The starting design is a 125-residue nanobody directed at a bacterial PIN domain-containing protein, and it rests all of its CDR loops on a largely helical face of that target. The structures and binding effects described here come from computation, and none has been measured.

Starting design: EVQLLESGGGLVQPGGSLRLSCAASGRSVLLYIIGWFRQAPGKGREFVATISWLSGRTYYGDSVKGRFTISRDNSKNTAYLQMNSLRAEDTAVYYCAALEVVYSSTLTLSNVEYWGQGTQVTVSS

Target: MKFLLDSVICIDHFNGIDAATDFIRGEKESSLISVITRAEVLTGFGDDIPRDVFALLDALPHLPIERETADHAALLRQRYHWKLPDAFQAALALQYDCKLVTRNTKDFDPERHGFVIVPYRT

Modelled complex:
């Protein structure tokens, strides 16, 4: 089983939330990110991004975003009214047969969305 | 509000071929897992094949593996089941089935959201 980490999981790790750190460490060989996660995580650090942020992000495989991914994200956004970054994350998870790992239960409900895992509460 | 319409059934000799079509209307089929089940006389519905529209991954029942091929045509919102090397035991009503991809990665008899009306395939010498 492969895990596509949403940005909130990486952000929680860098904010010192142990449950996020434990998930990332425990599932490191099965975890991947997208360039969307990368950009959203980096946005939170301002001008002086710590080297350990790049060390984590560079250590994870990145799923590619291609024309087909964009077409799928557009359909998902139209159908489910997800914000475009969330629609891209869902499109990637569905396209590459991954579980999307997130705490965004406002948009992603594991009872309704079989591709979603909510790994911990905060 | 997805409607599924099967076509392409008929009478064929053993060893022959048929291609079934499942035309979808209502919503874009790109958000669905599409598949085929079949029901022989006096039997329950049996899984035949699925295609995940987004990923393009295919799965086949053991009894049809190597003989049947599922495919899709996005421009026509249509899935196809190419049936080769047909046998008498392939005689059945073939049903198209669909489930939104966000609900599950796997289409099973218990989670089908939409069924077609069925098309008869008869393999007879």
């Amino acid at each position: 089983m492969k895990f596509l980490l949403d940005s909130v999981i990486c952000i929680d790790h860098f904010n010192g939330i142990d449950a996020a750190t434990d998930f990332i460490r425990g599932e490191k060989e099965s975890s991947l990110i997208s360039v969307i996660t990368r950009a959203e995580v980096l946005t939170g650090f301002g001008d002086d991004i710590p080297r350990d942020v790049f060390a984590l992000l560079d250590a994870l495989p990145h799923l590619p975003i291609e024309r087909e991914t964009a077409d799928h994200a557009a359909l998902l956004r139209q159908r489910y009214h997800w914000k475009l970054p969330d629609a891209f994350q869902a499109a990637l998870a569905l396209q590459y047969d991954c579980k999307l790992v997130t705490r965004n239960t406002k948009d992603f409900d594991p009872e309704r969305h079989g591709f979603v895992i909510v790994p911990y509460r905060t | 509000e997805v409607q599924l319409l099967e076509s392409g059934g008929g009478l064929v000799q053993p060893g022959g071929s048929l291609r079934l079509s499942c035309a979808a209307s209502g919503r874009s089929v790109l958000l669905y897992i599409i598949g085929w089940f079949r029901q022989a006389p006096g039997k329950g519905r049996e899984f035949v094949a699925t295609i995940s529209w987004l990923s393009g991954r295919t799965y086949y029942g053991d009894s049809v593996k190597g003989r049947f091929t599922i495919s899709r045509d996005n421009s026509k919102n249509t899935a196809y089941l190419q049936m080769n090397s047909l046998r008498a035991e392939d005689t059945a009503v073939y049903y198209c089935a669909a489930l939104e991809v966000v609900y599950s990665s796997t289409l099973t008899l218990s989670n089908v959201e939409y069924w077609g009306q069925g098309t008869q395939v008869t393999v007879s010498s």

Residues are numbered sequentially along each chain, without an antibody numbering scheme. In CDR1, L30 and L31 lie against target L75, and L31 also reaches L76 and R79, while binder R27 sits near the like charge of R79. In CDR2, L54 rests on target H72 and L94. In CDR3, E100 forms a salt bridge with target R79 and a hydrogen bond to Y80, V101 meets target L94, and Y103 meets target R112. Binder V102 nestles among target Y80, H113 and F115, with a backbone hydrogen bond to G114.

Every substitution is made in the binder, and each trial is compared with the working design, the best one so far.

Trial 1. What does S28F do in CDR1?

Prediction: Binding is greatly improved. Serine only grazes target L75, whereas phenylalanine lies against Q78 and R79. Its broad ring probably covers the hydrocarbon portions of these long polar side chains. Binder R57 also comes to rest against target D97. S28F enters the working design.

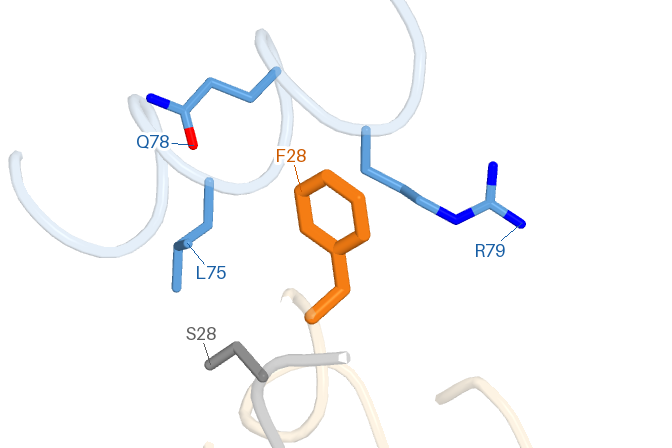
S28F beside target L75, Q78 and R79, with the old side chain gray, the new one orange and target residues blue. Throughout, dashed lines are the polar contacts of just the one model drawn; the text follows the consensus of the predictions, so the two can differ.

Trial 2. How does F28I compare?

Prediction: The modelled interaction gets much weaker. Isoleucine keeps the contact with target R79 but loses Q78. Being hydrophobic seems insufficient here, since a shorter, branched side chain cannot span the same surface as a flat ring. F28 stays.

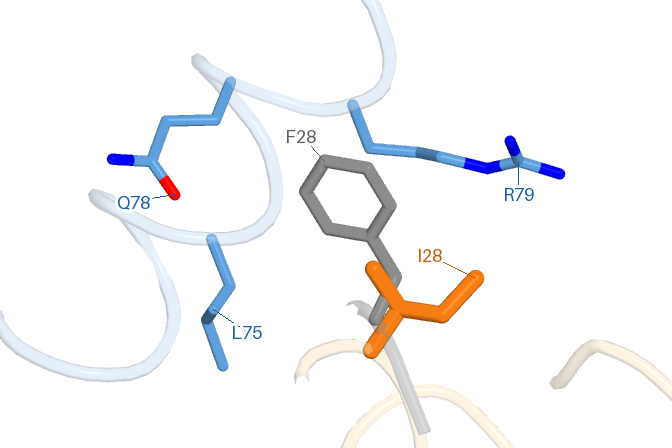
F28I with target L75, Q78 and R79.

Trial 3. What follows from combining F28L, S55N in CDR2 and Y103E in CDR3?

Prediction: Binding is sharply reduced. L28 only brushes target L75 and R79. N55 trades serine's contact with target Q95 for a hydrogen bond to the L94 backbone. E103 gives up tyrosine's current contact with target H113 and skims R112 and G114. Losing the ring at 28 is a plausible cause, but the effects cannot be separated, and none of these substitutions is kept.

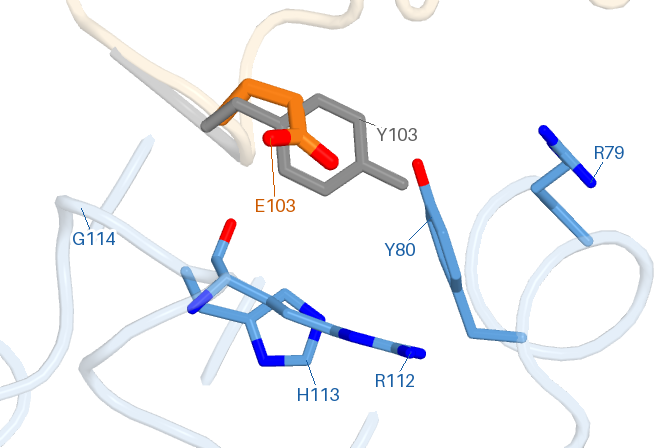
Y103E with target R79, Y80, R112, H113 and G114.

Trial 4. What happens with L30I, W53L and S55N together?

Prediction: The modelled interaction gets stronger. I30 sits against target L75 as leucine did, and neither residue at 53 makes lasting contact with the target. N55 keeps the Q95 contact and adds hydrogen bonds to target D97 and the L94 backbone. That makes its amide a likely contributor, though the trial does not isolate it. All three join the working design.

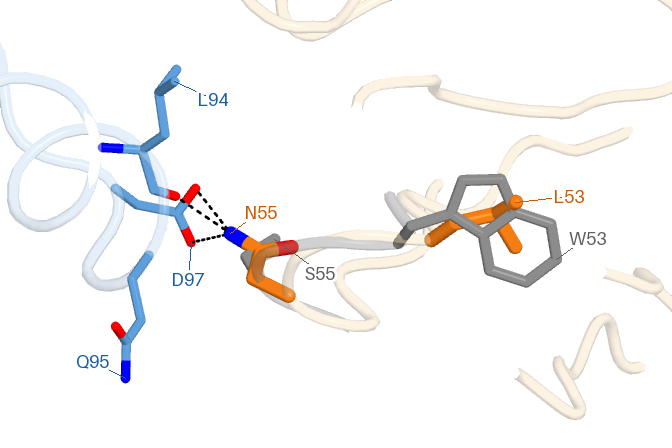
S55N and W53L with target L94, Q95 and D97.

Trial 5. What is the effect of F28S, N55S and Y103G?

Prediction: Binding falls a long way. S28 scarcely reaches target R79, where the ring now covers L75, Q78 and R79. S55 retains target Q95 without asparagine's hydrogen bonds, and G103 exchanges the target H113 contact for a backbone hydrogen bond with G114. Binder I30 and L31 also leave target L75, and L31 leaves R79, suggesting that CDR1 loosens broadly. The working design stands.

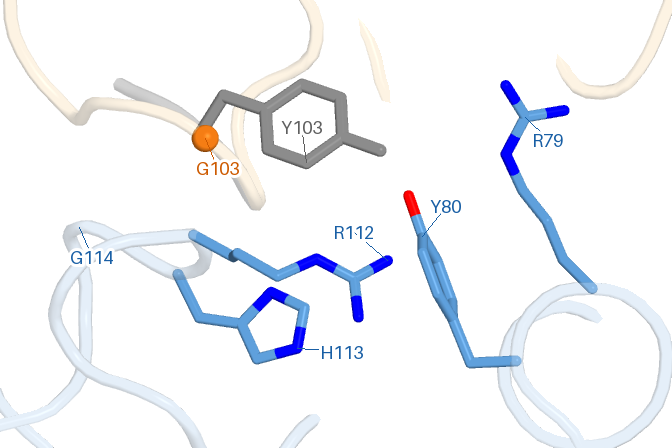
Y103G with target R79, Y80, R112, H113 and G114.

Trial 6. How does the design respond to L31A, L54F and N55R?

Prediction: Binding is greatly reduced, and the variant cannot be placed reliably on the target, so its contacts are unknown. In the working design, L31 covers target L75, L76 and R79, L54 covers H72, L94 and Q95, and N55 supplies hydrogen bonds. Shrinking the first while enlarging the others may spoil the fit at both loops. The set is dropped.

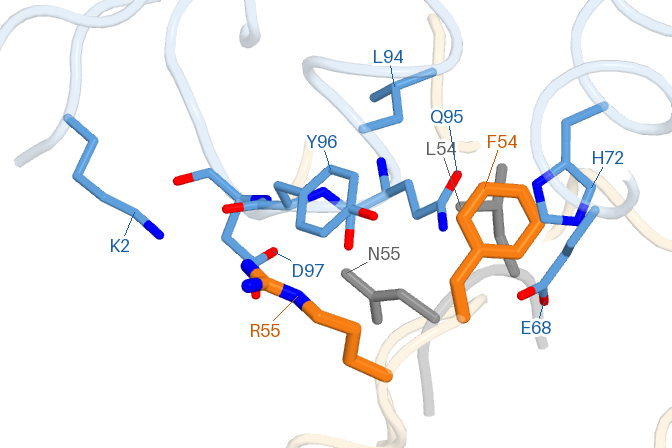
L54F and N55R, laid onto the earlier design's pose, with target K2, E68, H72, L94, Q95, Y96 and D97.

Trial 7. What does R57K do in CDR2?

Prediction: Binding is essentially unchanged. Lysine preserves the salt bridge to target D97 and lies against that residue, although binder N55 loses its hydrogen bond to D97. Either positive side chain appears able to serve. R57 remains.

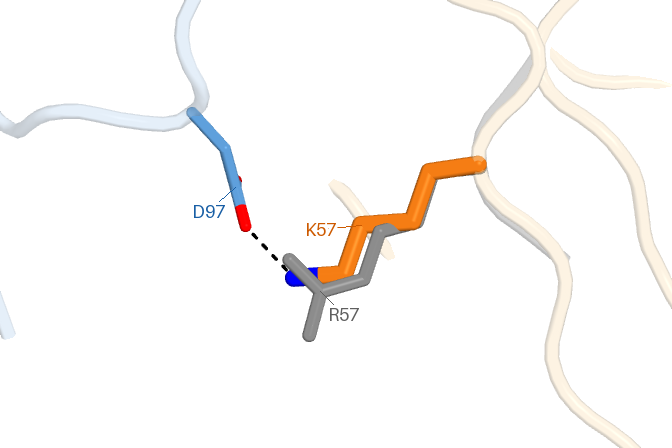
R57K with target D97.

Trial 8. What comes of V102N in CDR3?

Prediction: The modelled interaction gets weaker. Asparagine adds hydrogen bonds to target Y80, H113 and the R112 backbone, and keeps the G114 bond, but loses contact with F115. Binder L31 also slips from target L75 and R79. In this aromatic niche, the new bonds may not repay the cost of stripping water from an amide. V102 is retained.

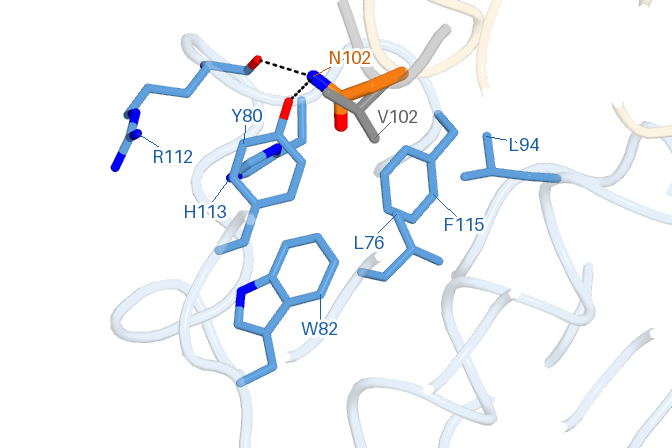
V102N with target L76, Y80, W82, L94, R112, H113 and F115.

Trial 9. What does Y103G do by itself?

Prediction: Binding holds about level. The target H113 contact gives way to a backbone hydrogen bond with G114, while binder E100 settles against target Y80 and binder L31 leaves target L75. The tyrosine ring seems dispensable, which points to the substitutions at 28 and 55 as the likelier trouble in trial 5. The working design keeps Y103.

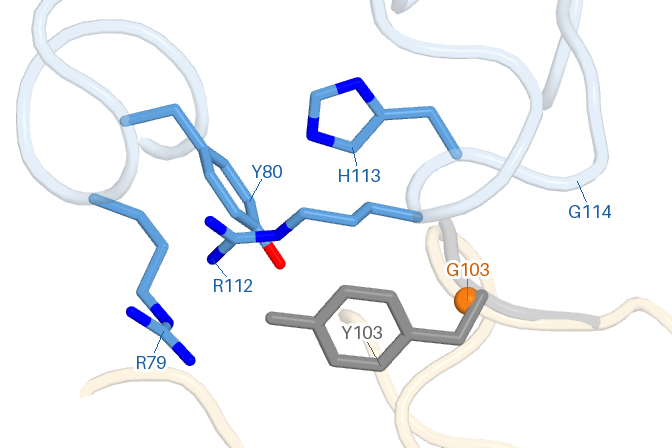
Y103G with target R79, Y80, R112, H113 and G114.

Trial 10. How does L54H fare in CDR2?

Prediction: Binding is much reduced. Histidine still meets target H72 and L94, and hydrogen-bonds to the L94 backbone, but it loses Q95. Binder I30 and L31 also lose target L75. A rigid, polar ring may fit less well than leucine and shift the neighbouring loop. L54 stays.

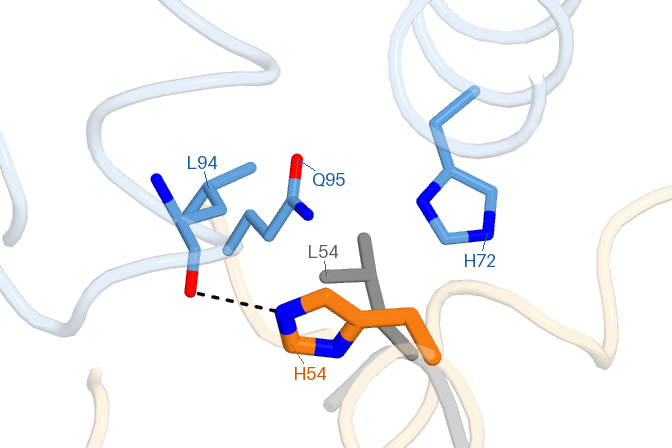
L54H with target H72, L94 and Q95.

Trial 11. What results from R27F, N55G and Y103I?

Prediction: The modelled interaction weakens. Like the arginine before it, F27 remains at the fringe of the site, grazing target Q78 and now L75. I103 swaps the target H113 contact for the G114 backbone bond. G55 has no amide for hydrogen bonding and hardly reaches target L94 and Q95, a plausible but unisolated source of the decline. Nothing carries forward.

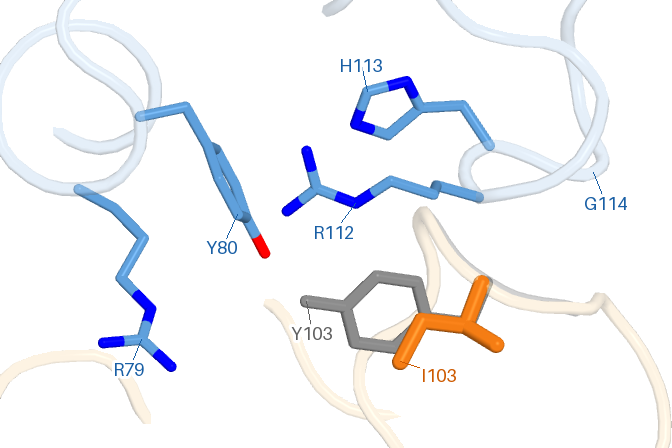
Y103I with target R79, Y80, R112, H113 and G114.

Trial 12. What about Y103K alone?

Prediction: Binding is improved. K103 replaces the target H113 contact with a backbone hydrogen bond to G114, and binder E100 gains close contact with target Y80. Glycine produces both changes without a predicted benefit, so these contacts do not explain lysine's advantage. Y103K becomes part of the working design.

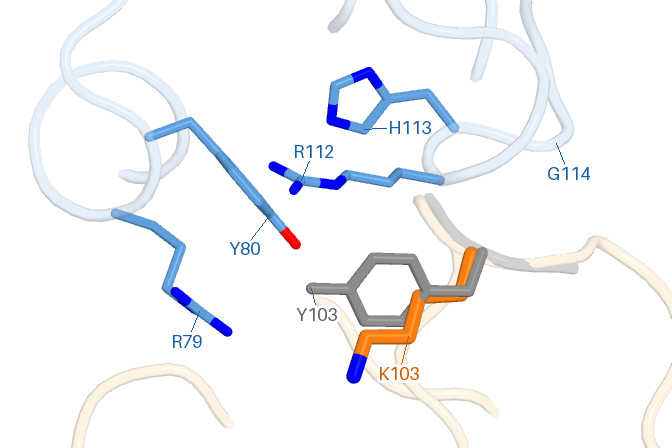
Y103K with target R79, Y80, R112, H113 and G114.

Trial 13. How do F28T, N55G and V102T act together?

Prediction: The modelled interaction becomes far weaker. Neither T28 nor G55 maintains contact with the target. T102, similar in shape to valine, keeps its contacts and adds hydrogen bonds to target H113 and the F115 backbone, while binder K103 loses its bond to G114. The losses in CDR1 and CDR2 probably dominate, leaving threonine's own effect at 102 unknown. The working design is left as it is.

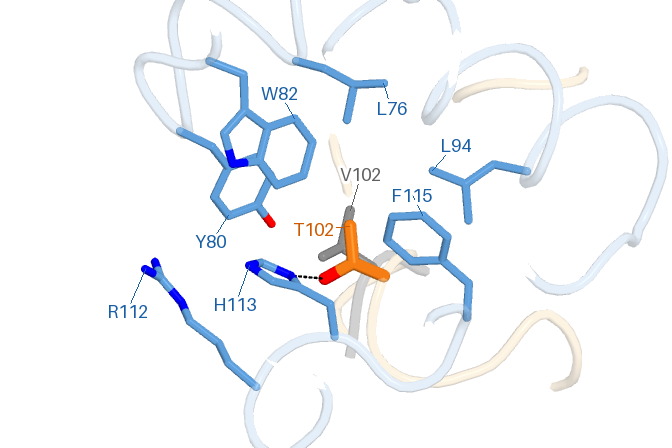
V102T with target L76, Y80, W82, L94, R112, H113 and F115.

Trial 14. What does R57K do now that K103 is present?

Prediction: Binding stays about the same. As in trial 7, the salt bridge to target D97 survives and binder N55's hydrogen bond to D97 disappears. That particular bond therefore seems expendable when lysine occupies 57. Arginine is kept.

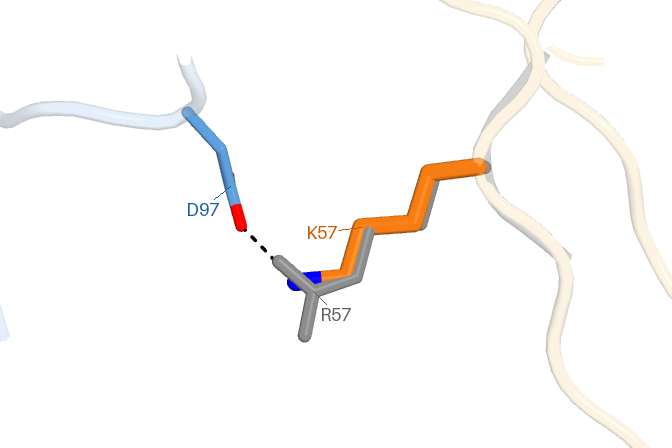
R57K with target D97.

Trial 15. What is the outcome of V102A?

Prediction: Binding shows no clear change. Alanine still touches target Y80 and F115. It loses the snug contact with H113 and the G114 bond, but makes a backbone hydrogen bond to H113. Taken with V102N, this suggests that a nonpolar fit against Y80 and F115 matters more than valine's full bulk. V102 remains.

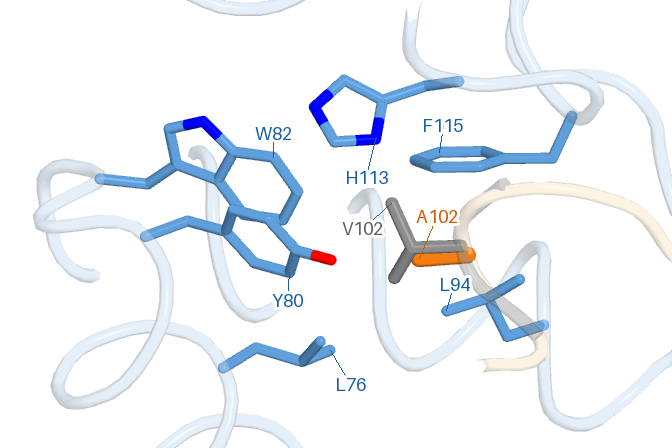
V102A with target L76, Y80, W82, L94, H113 and F115.

Trial 16. What does N55D do?

Prediction: Binding drops steeply. Aspartate only skims target L94, losing the Q95 contact and the hydrogen bonds. It has asparagine's shape but no side-chain hydrogen to donate, and its negative charge is probably repelled by target D97. Binder F28 and L31 also lose target L75, and binder L54 loses target Q95. N55 stays.

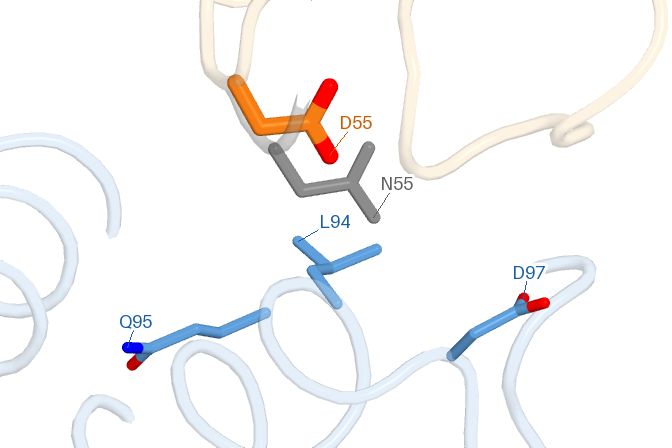
N55D with target L94, Q95 and D97.

Trial 17. How does E100D compare in CDR3?

Prediction: Binding is effectively unchanged. The shorter acid keeps the salt bridge with target R79 and the hydrogen bond to Y80, though it no longer lies against Y80. Binder Y32 takes up contact with target R79, including a hydrogen bond, as binder L31 lets go of it. Either chain length seems to position the carboxylate adequately. E100 is kept.

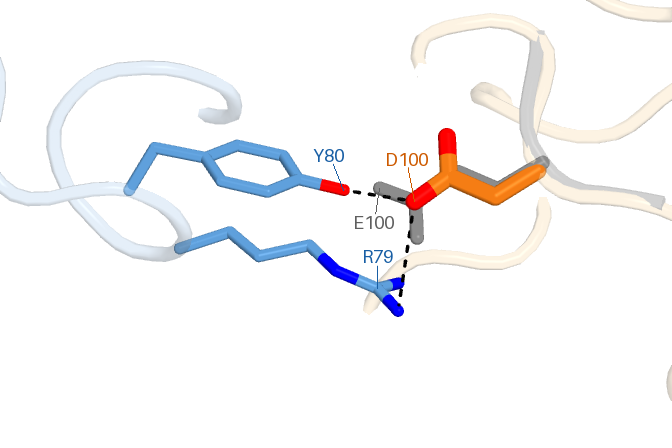
E100D with target R79 and Y80.

The best design overall comes from trial 12 and carries S28F, L30I, W53L, S55N and Y103K. Its interface is modelled with confidence, and its predicted binding is greatly improved over the start.

Final design: EVQLLESGGGLVQPGGSLRLSCAASGRFVILYIIGWFRQAPGKGREFVATISLLNGRTYYGDSVKGRFTISRDNSKNTAYLQMNSLRAEDTAVYYCAALEVVKSSTLTLSNVEYWGQGTQVTVSS

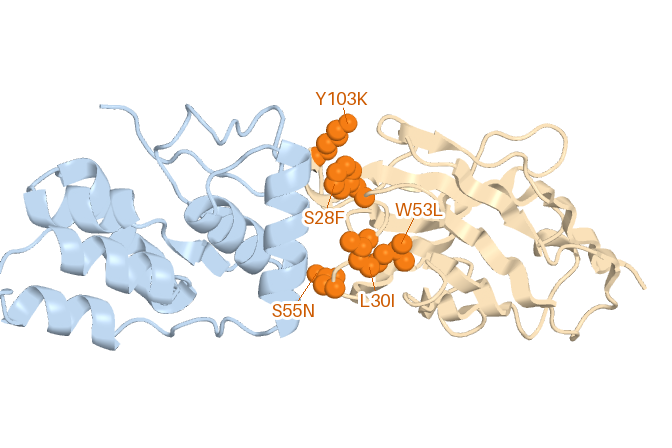
The final complex, with the target pale blue, the binder pale orange and side chains that differ from the start as orange spheres.

Against this target, the predictions favor an aromatic ring at binder position 28, spread across target L75, Q78 and R79, with aliphatic residues at 30 and 31 covering L75 beside it. In CDR2 they favor leucine at 54 against target H72, L94 and Q95, and a neutral hydrogen-bond donor, asparagine, at 55. Either arginine or lysine at 57 can pair with target D97.

In CDR3, the favored pattern has either acid at 100 for target R79 and Y80, and a small nonpolar residue at 102 against Y80 and F115. Valine at 101 contacts target L94 but is never varied. Lysine does best at 103, for reasons the contacts leave open.

The predictions argue against giving up the ring at 28, placing a negative charge at 55, or introducing histidine at 54 or asparagine at 102. Those last two show that extra hydrogen bonds can accompany weaker predicted binding when close packing is lost.